The target is a putative ModE-family transcriptional regulator from Chthoniobacter, possibly a single domain of it.

Target sequence: MTEPTLKVRVRIMNDEQIAFGPGKAQLLESLLATGSLNRTASLMKMSYVKALSLARTMNEQFAQPLVELARGGKQGGGTHVTELGRKVLAEYQAMADATEKAARPSWLRLRKLLRA

Starting nanobody binder, numbered sequentially along the chain: DVQLVESGGGLVQPGGSLRLSCAASGRTSSILLMGWFRQAPGKEREFVVAITRYGLILDAVSLEGRFTISRDNAKNTVYLQINSLRPEDTAVYYCASARGIGSGDYPGSSSWDYWGQGTLVTVSS

Co-folded model of the target and the binder:
Amino acid sequence: MTEPTLKVRVRIMNDEQIAFGPGKAQLLESLLATGSLNRTASLMKMSYVKALSLARTMNEQFAQPLVELARGGKQGGGTHVTELGRKVLAEYQAMADATEKAARPSWLRLRKLLRA
Amino acid sequence: DVQLVESGGGLVQPGGSLRLSCAASGRTSSILLMGWFRQAPGKEREFVVAITRYGLILDAVSLEGRFTISRDNAKNTVYLQINSLRPEDTAVYYCASARGIGSGDYPGSSSWDYWGQGTLVTVSS
């Protein structure tokens, strides 16, 4: 028996580009859990090249890098989240939680209208 | 300060299914990972599966996909669906949370900050 759930996705846009969003948040989460870009690529079900591109484009959107990509070669060993990366993730989480909280009263009313 | 409360354990037949729940309260905003460990009689506590706030799943390779984790961030609750239960799945299942592990040692229980009291799953032989 599956109940409907609300899934809110917040994206911070810089012109046409996504500066930060659920995918980049997931990248930071994985690096905090594993310390490895190669393992992160595996966990996110993407190629190493795509994971590296995601990390690089994320870093380009901020004044300082959110992840350190040097050292450890192409396996991504020694890849880690910077202090700014941790702060960005924390502020993003706070913003996303606030957005979902604000939507909850309307969500609860809408849920009653969904098929049982 | 994070409190974790598990529920959903019980006695089941081989081949059956159970859904475990773990509700987190307190300072939940700092939680990176929520997950499940289990401890069978006479064995060490072992990692089962974990999930991040944004849905990335970290699982134990040996579980053959029989364990499915999900997370409801609005309720600060994670769920463990256990299918095709076998007698060797009999164990106390513990919910755990971690702020950040960093070194990739998420299977190690010492890296997790807060634990629930456990819920017993018994699969009849």

All structures and binding outcomes here are computed, and none comes from an experiment.

Is L56→Q + G104→N likely to harm binding relative to the baseline, the best design so far?

Result: Yes, it is predicted to be very harmful. In the baseline, L56 in CDR2 rests against target Q26, S30, L43 and M44, and G104 in CDR3 forms a backbone hydrogen bond with target A33. The candidate cannot be placed reliably. Glutamine may suit that partly oily patch poorly, but the two effects cannot be separated.

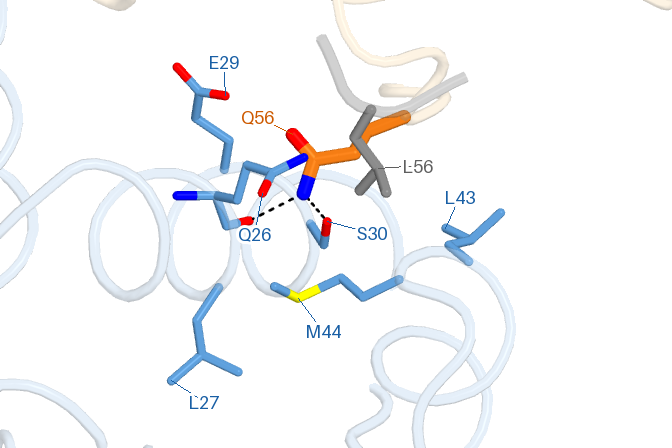
L56→Q near target Q26, S30, L43 and M44, with the old side chain gray, the new one orange and target residues blue. Each close-up shows one of several predicted models, with close polar atoms joined by dashes; the text counts only contacts that most of the models share.

A quick check on T52→P + I101→R: gain, loss or wash?

Result: A large predicted loss. T52 in CDR2 hydrogen-bonds to target E29, whereas proline, lacking a hydroxyl, only leans against it. In CDR3, R101 adds a backbone bond to target L32, which isoleucine merely grazes. The missing bond to E29 is a plausible cost, though either replacement could be responsible.

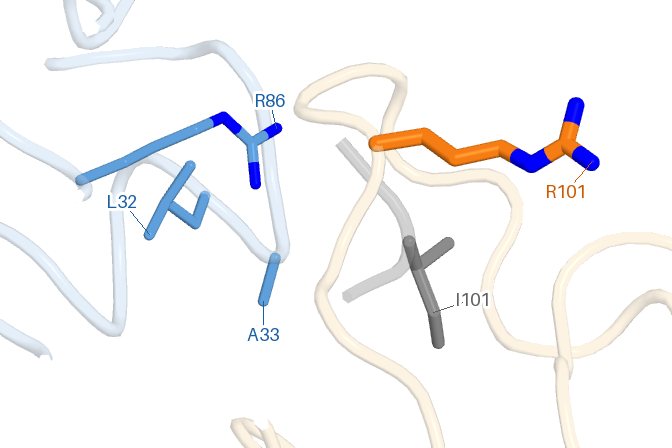
I101→R near target L32, A33 and R86.

How does G104→D fare against the baseline?

Result: It fares far worse in the prediction. The backbone bond to target A33 disappears and the binder adopts a different pose, with the aspartate just brushing target E83. A negative charge seems unwelcome at this position.

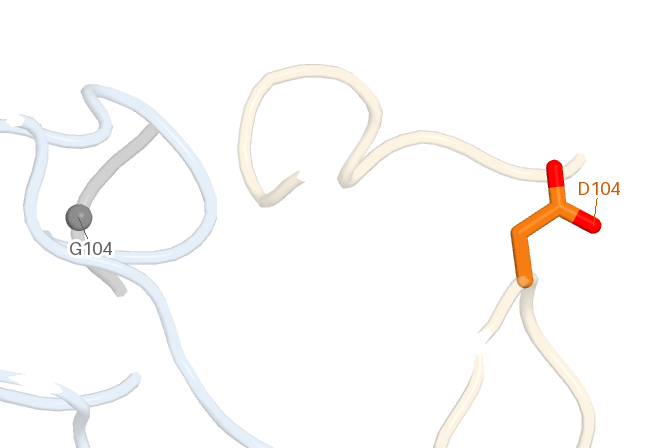
G104→D, with the old binder laid onto the new pose and no target residue close enough to draw.

If the baseline acquires R53→K + G104→K, which way would binding move?

Result: Sharply downward, most likely. In CDR2, lysine keeps R53's salt bridge to target D97 and backbone bond to E29, but loses its packing against Q93. K104 gives up the bond to target A33 and hardly reaches T34, while binder L32 parts from target L32. Preserving the charge at 53 is not enough in this pair.

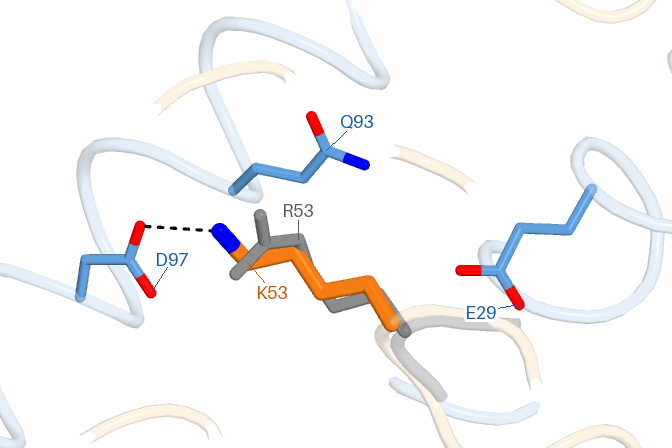
R53→K near target E29, Q93 and D97.

Is it true, as a colleague thinks, that L32→V + R53→Q binds more poorly than the baseline?

Result: Yes, the prediction agrees. Valine in CDR1 keeps the leucine's contacts with target E29 and L32. Glutamine still meets target E29 and Q93, but being neutral it cannot form the salt bridge to D97, which is the likeliest cost.

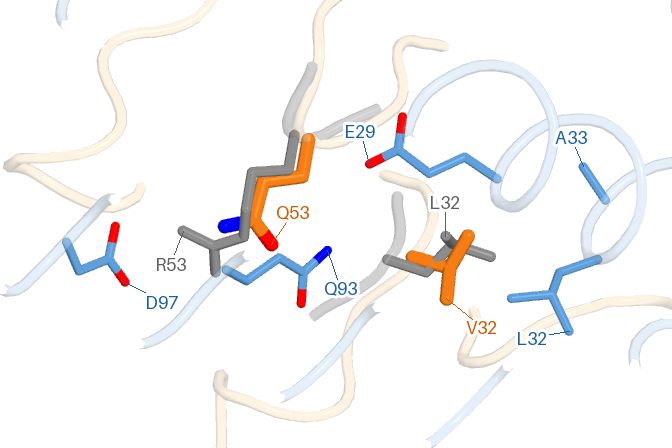
L32→V + R53→Q near target E29, L32, Q93 and D97.

How does Y54→F change binding?

Result: It boosts predicted binding and joins the baseline. The CDR2 ring stays against target A25, E29, Y92 and Q93, keeps its backbone bonds to Q26 and E29, and now also reaches L89 and A96. Binder S29 and R53 gain hydrogen bonds to target Q93. Without the hydroxyl, the ring probably settles better among these largely nonpolar surfaces.

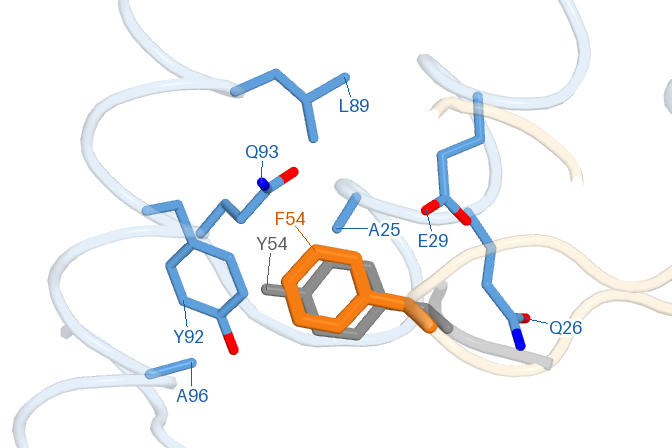
Y54→F among target A25, E29, L89, Y92, Q93 and A96.

Is G104→N on its own likely to be harmful?

Result: No, it is likely neutral, and the baseline stands. Glycine now only skims target A33 and T34. Asparagine makes a backbone bond to T34, but the bonds from binder S29 and R53 to target Q93 vanish, perhaps cancelling the benefit. This tolerance hints that L56→Q drove the first candidate's loss, although the baseline has since changed.

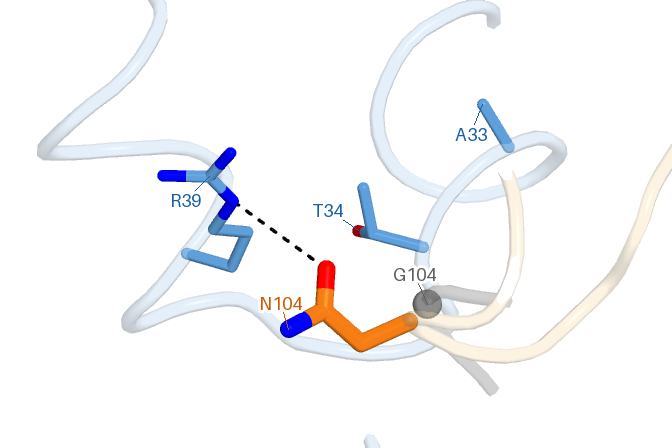
G104→N near target A33, T34 and R39.

Is S30→G + P107→S a gain, a loss or a wash?

Result: A predicted gain, and both replacements are kept. Binder S30 in CDR1 has no lasting contact, whereas G30 hydrogen-bonds to target Q93 through its backbone. R53 adds a salt bridge to target E100, while it and S29 lose their bonds to Q93. Glycine's flexibility may let the loop approach more closely. Position 107 in CDR3 has no steady contact either way, but an indirect contribution remains possible.

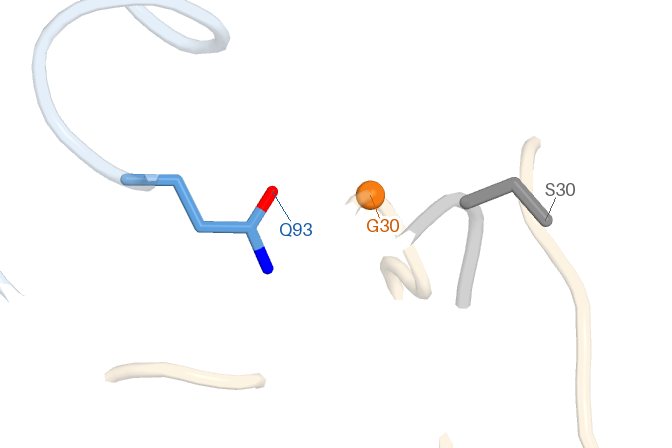
S30→G beside target Q93.

How does G30→P + L32→A compare with the baseline?

Result: It fares about equally in the model and is not adopted. Proline loses the backbone bond to target Q93, and the small alanine leaves target E29 and L32. Meanwhile, binder F54, L56 and L58 pick up target L89, E29 and A33 respectively, although L56 leaves Q26 and M44. This repacking may offset what CDR1 gives up.

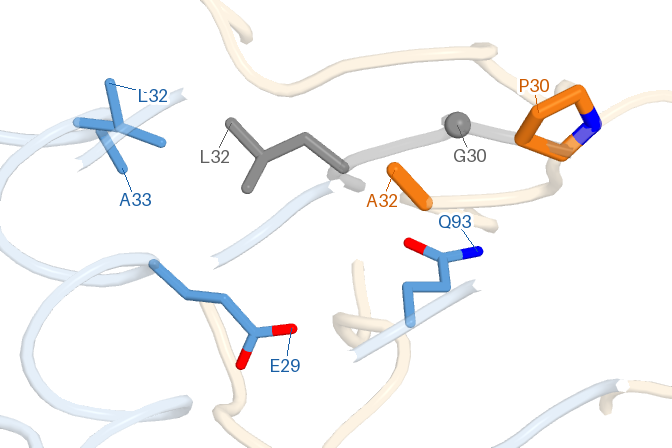
G30→P + L32→A near target E29, L32, A33 and Q93.

Suppose the baseline takes on G102→P + G104→H. Where would binding go?

Result: Upward, most likely, and both are carried forward. Where G104 only grazes the target, histidine lies across target A33, T34 and G35 and hydrogen-bonds to the backbone of L32. Its flat, polar ring seems well suited to this helix end. Position 102 makes no steady contact before or after, though proline may stiffen CDR3, so the credit belongs to the pair.

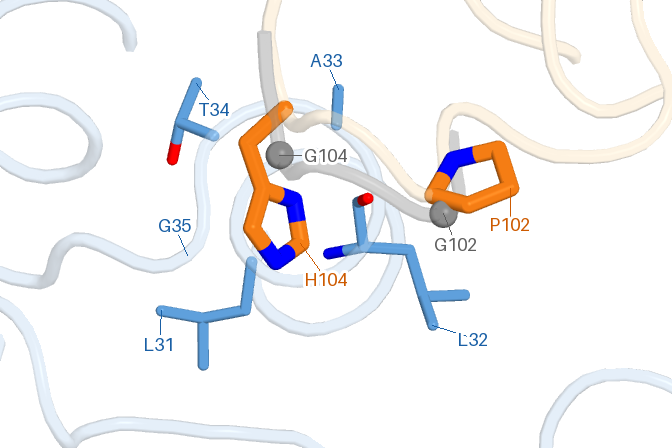
G102→P + G104→H near target L32, A33, T34 and G35.

Would a colleague be right to expect weaker binding from S29→V + I31→Y?

Result: Yes, much weaker binding is predicted. Position 29 has only faint contacts as either residue. I31 forms a backbone bond to target Q93 that tyrosine loses, and binder L32 comes away from target E29 and L32. The bulky ring may push CDR1 out of place, though it is not tested alone.

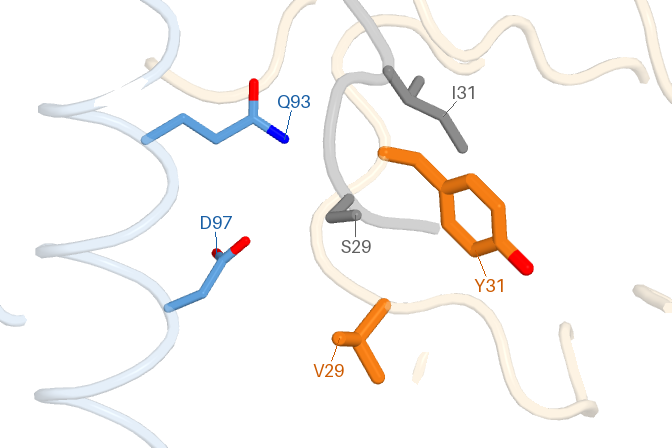
S29→V + I31→Y near target Q93 and D97.

What does G55→R + L58→T do to binding?

Result: It severely erodes predicted binding. G55 in CDR2 sits lightly by target Q26, while arginine presses against target K7, bringing positive charges together. Threonine largely loses L58's hydrophobic contact with target L43, and binder Y106 leaves target T34. Repulsion and poorer packing could both contribute.

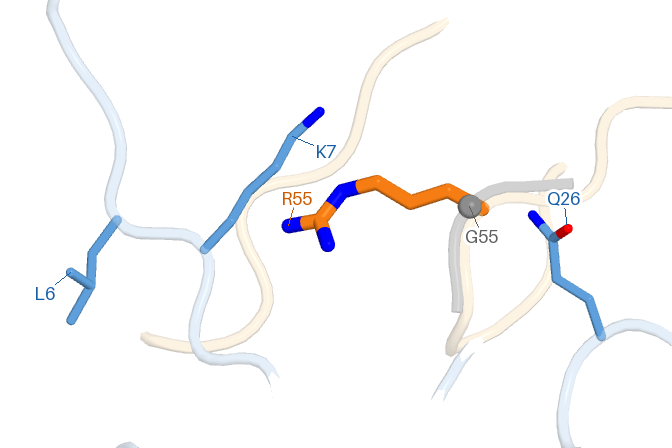
G55→R near target L6, K7 and Q26.

Is L32→M likely to hurt binding?

Result: Yes, it is likely harmful. Methionine keeps target E29 but trades target L32 for L89 and Q93. Binder H104 loses its hydrogen bond and its contact with target A33, and L56 leaves target M44. The longer side chain appears to disturb the fit of neighboring loops.

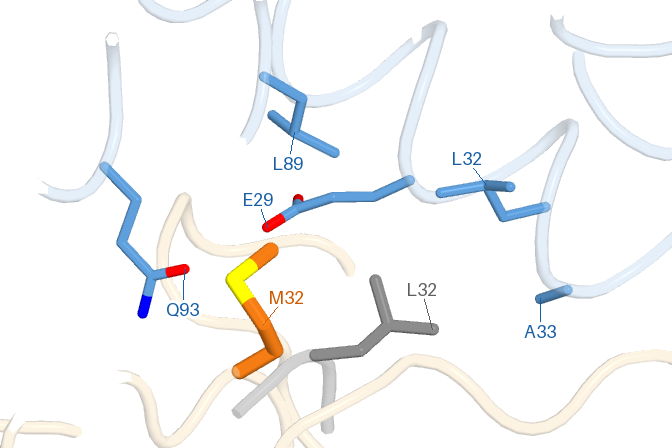
L32→M among target E29, L32, L89 and Q93.

Gain, loss or wash for F54→Y?

Result: A predicted loss. Tyrosine retains the backbone bonds to target Q26 and E29 but no longer lies against Q93 and A96. As in the earlier comparison, the hydroxyl seems to keep the ring from seating fully.

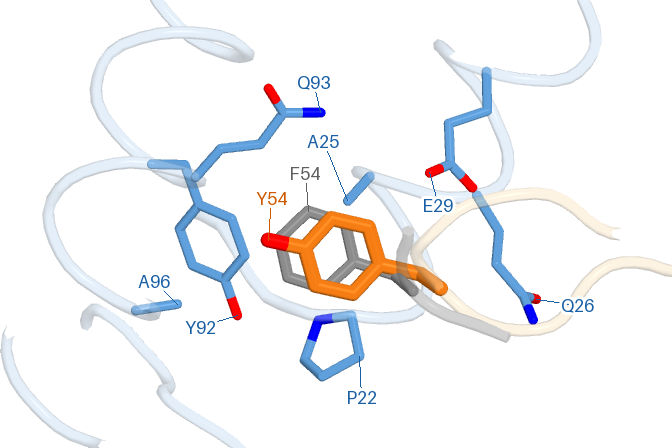
F54→Y among target A25, E29, Y92, Q93 and A96.

How well does L32→N + F54→K do beside the baseline?

Result: It does far worse in the prediction, with no dependable binding pose. The pair removes both the leucine touching target E29 and L32 and the ring nestled among A25, Y92, Q93 and A96. Polar and charged side chains are probably poor substitutes for that nonpolar packing.

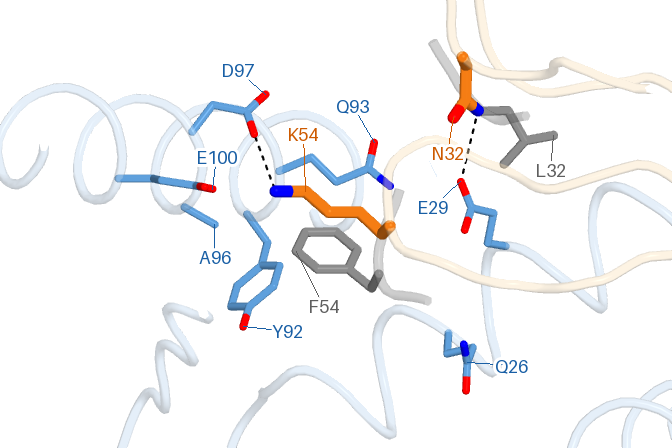
L32→N + F54→K near target E29, Y92, Q93 and A96.

With I31→V added, which direction would binding take?

Result: It probably stays flat, and the baseline keeps isoleucine. Valine preserves the bond to target Q93. That bond comes from the binder's backbone, so a slightly smaller side chain of similar shape apparently serves equally well.

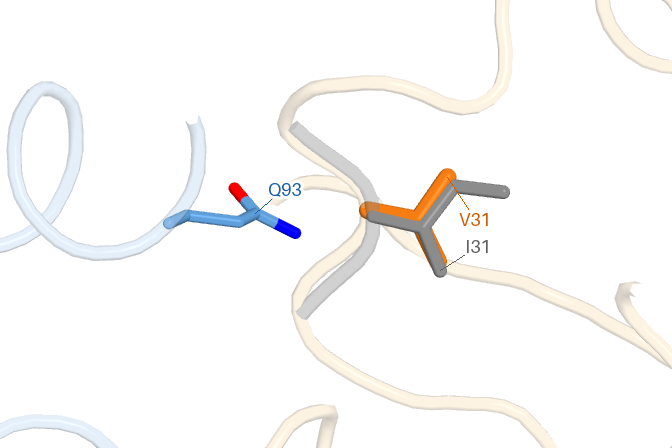
I31→V beside target Q93.

A colleague suspects that G30→S + I31→T weakens binding. Is that so?

Result: Yes, according to the model. Both positions lose their backbone bonds to target Q93, and binder L32 shifts from target E29 and L32 toward Q93. These polar side chains may favor a different CDR1 shape, although their separate roles are unresolved.

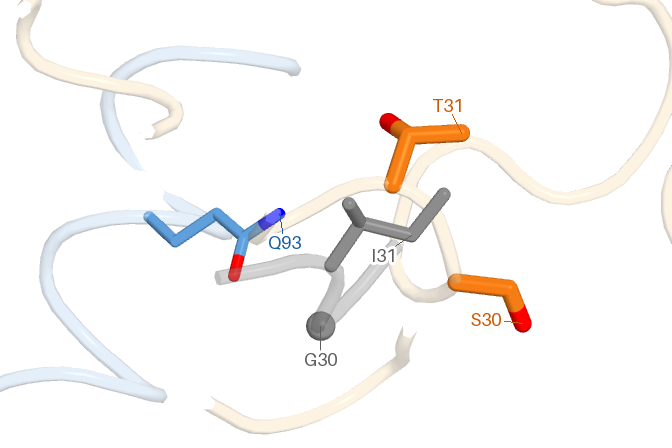
G30→S + I31→T beside target Q93.

How does T52→N + F54→Y affect binding?

Result: It greatly erodes predicted binding, and the candidate has no trustworthy pose. Both baseline residues grip target E29, T52 by a hydrogen bond and F54 through its ring and backbone. F54→Y alone costs less, which suggests that asparagine adds damage by fitting poorly where threonine sits.

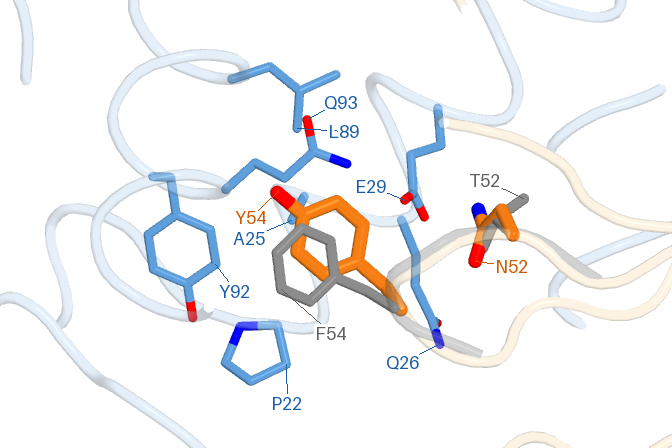
T52→N + F54→Y laid onto the baseline's pose, near target A25, Q26, E29, Y92 and Q93.

The best design overall carries S30→G + Y54→F + G102→P + G104→H + P107→S and is predicted to bind far better than the starting binder, with a confidently modelled interface.

Final sequence: DVQLVESGGGLVQPGGSLRLSCAASGRTSGILLMGWFRQAPGKEREFVVAITRFGLILDAVSLEGRFTISRDNAKNTVYLQINSLRPEDTAVYYCASARGIPSHDYSGSSSWDYWGQGTLVTVSS

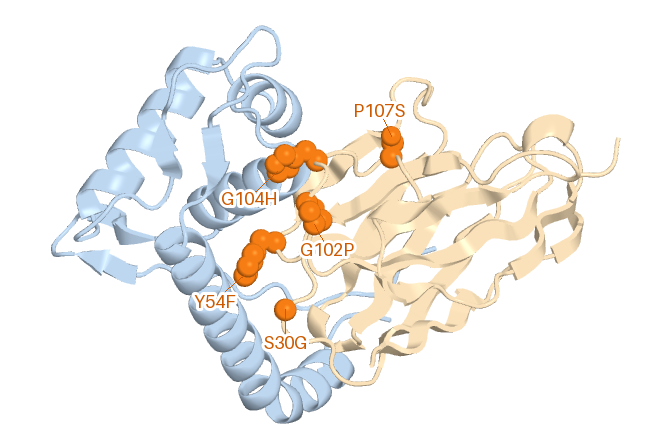
The whole final complex, with the target pale blue, the binder pale orange and side chains that differ from the start as orange spheres.

What does this target want from a binder? The predictions favor a CDR2 anchored around target E29, with threonine at 52 to hydrogen-bond to it, arginine at 53 to pair with target D97 and E100, and phenylalanine at 54 against target A25, Y92 and A96. They also favor glycine at 55 and leucines at 56 and 58 beside target L43. Of these CDR2 choices, only phenylalanine is tested in isolation.

In CDR1, they favor glycine at 30 and isoleucine or valine at 31, whose backbones meet target Q93. Leucine suits 32, although alanine is tolerated alongside P30. In CDR3, they favor histidine at 104, together with P102, to cover target A33 to G35.

The predictions argue against tyrosine at 54, methionine at 32 and aspartate at 104. Less certainly, because the evidence comes from paired replacements, they discourage a bulky ring at 31, a positive charge near target K7, and polar substitutes for the nonpolar residues of CDR2.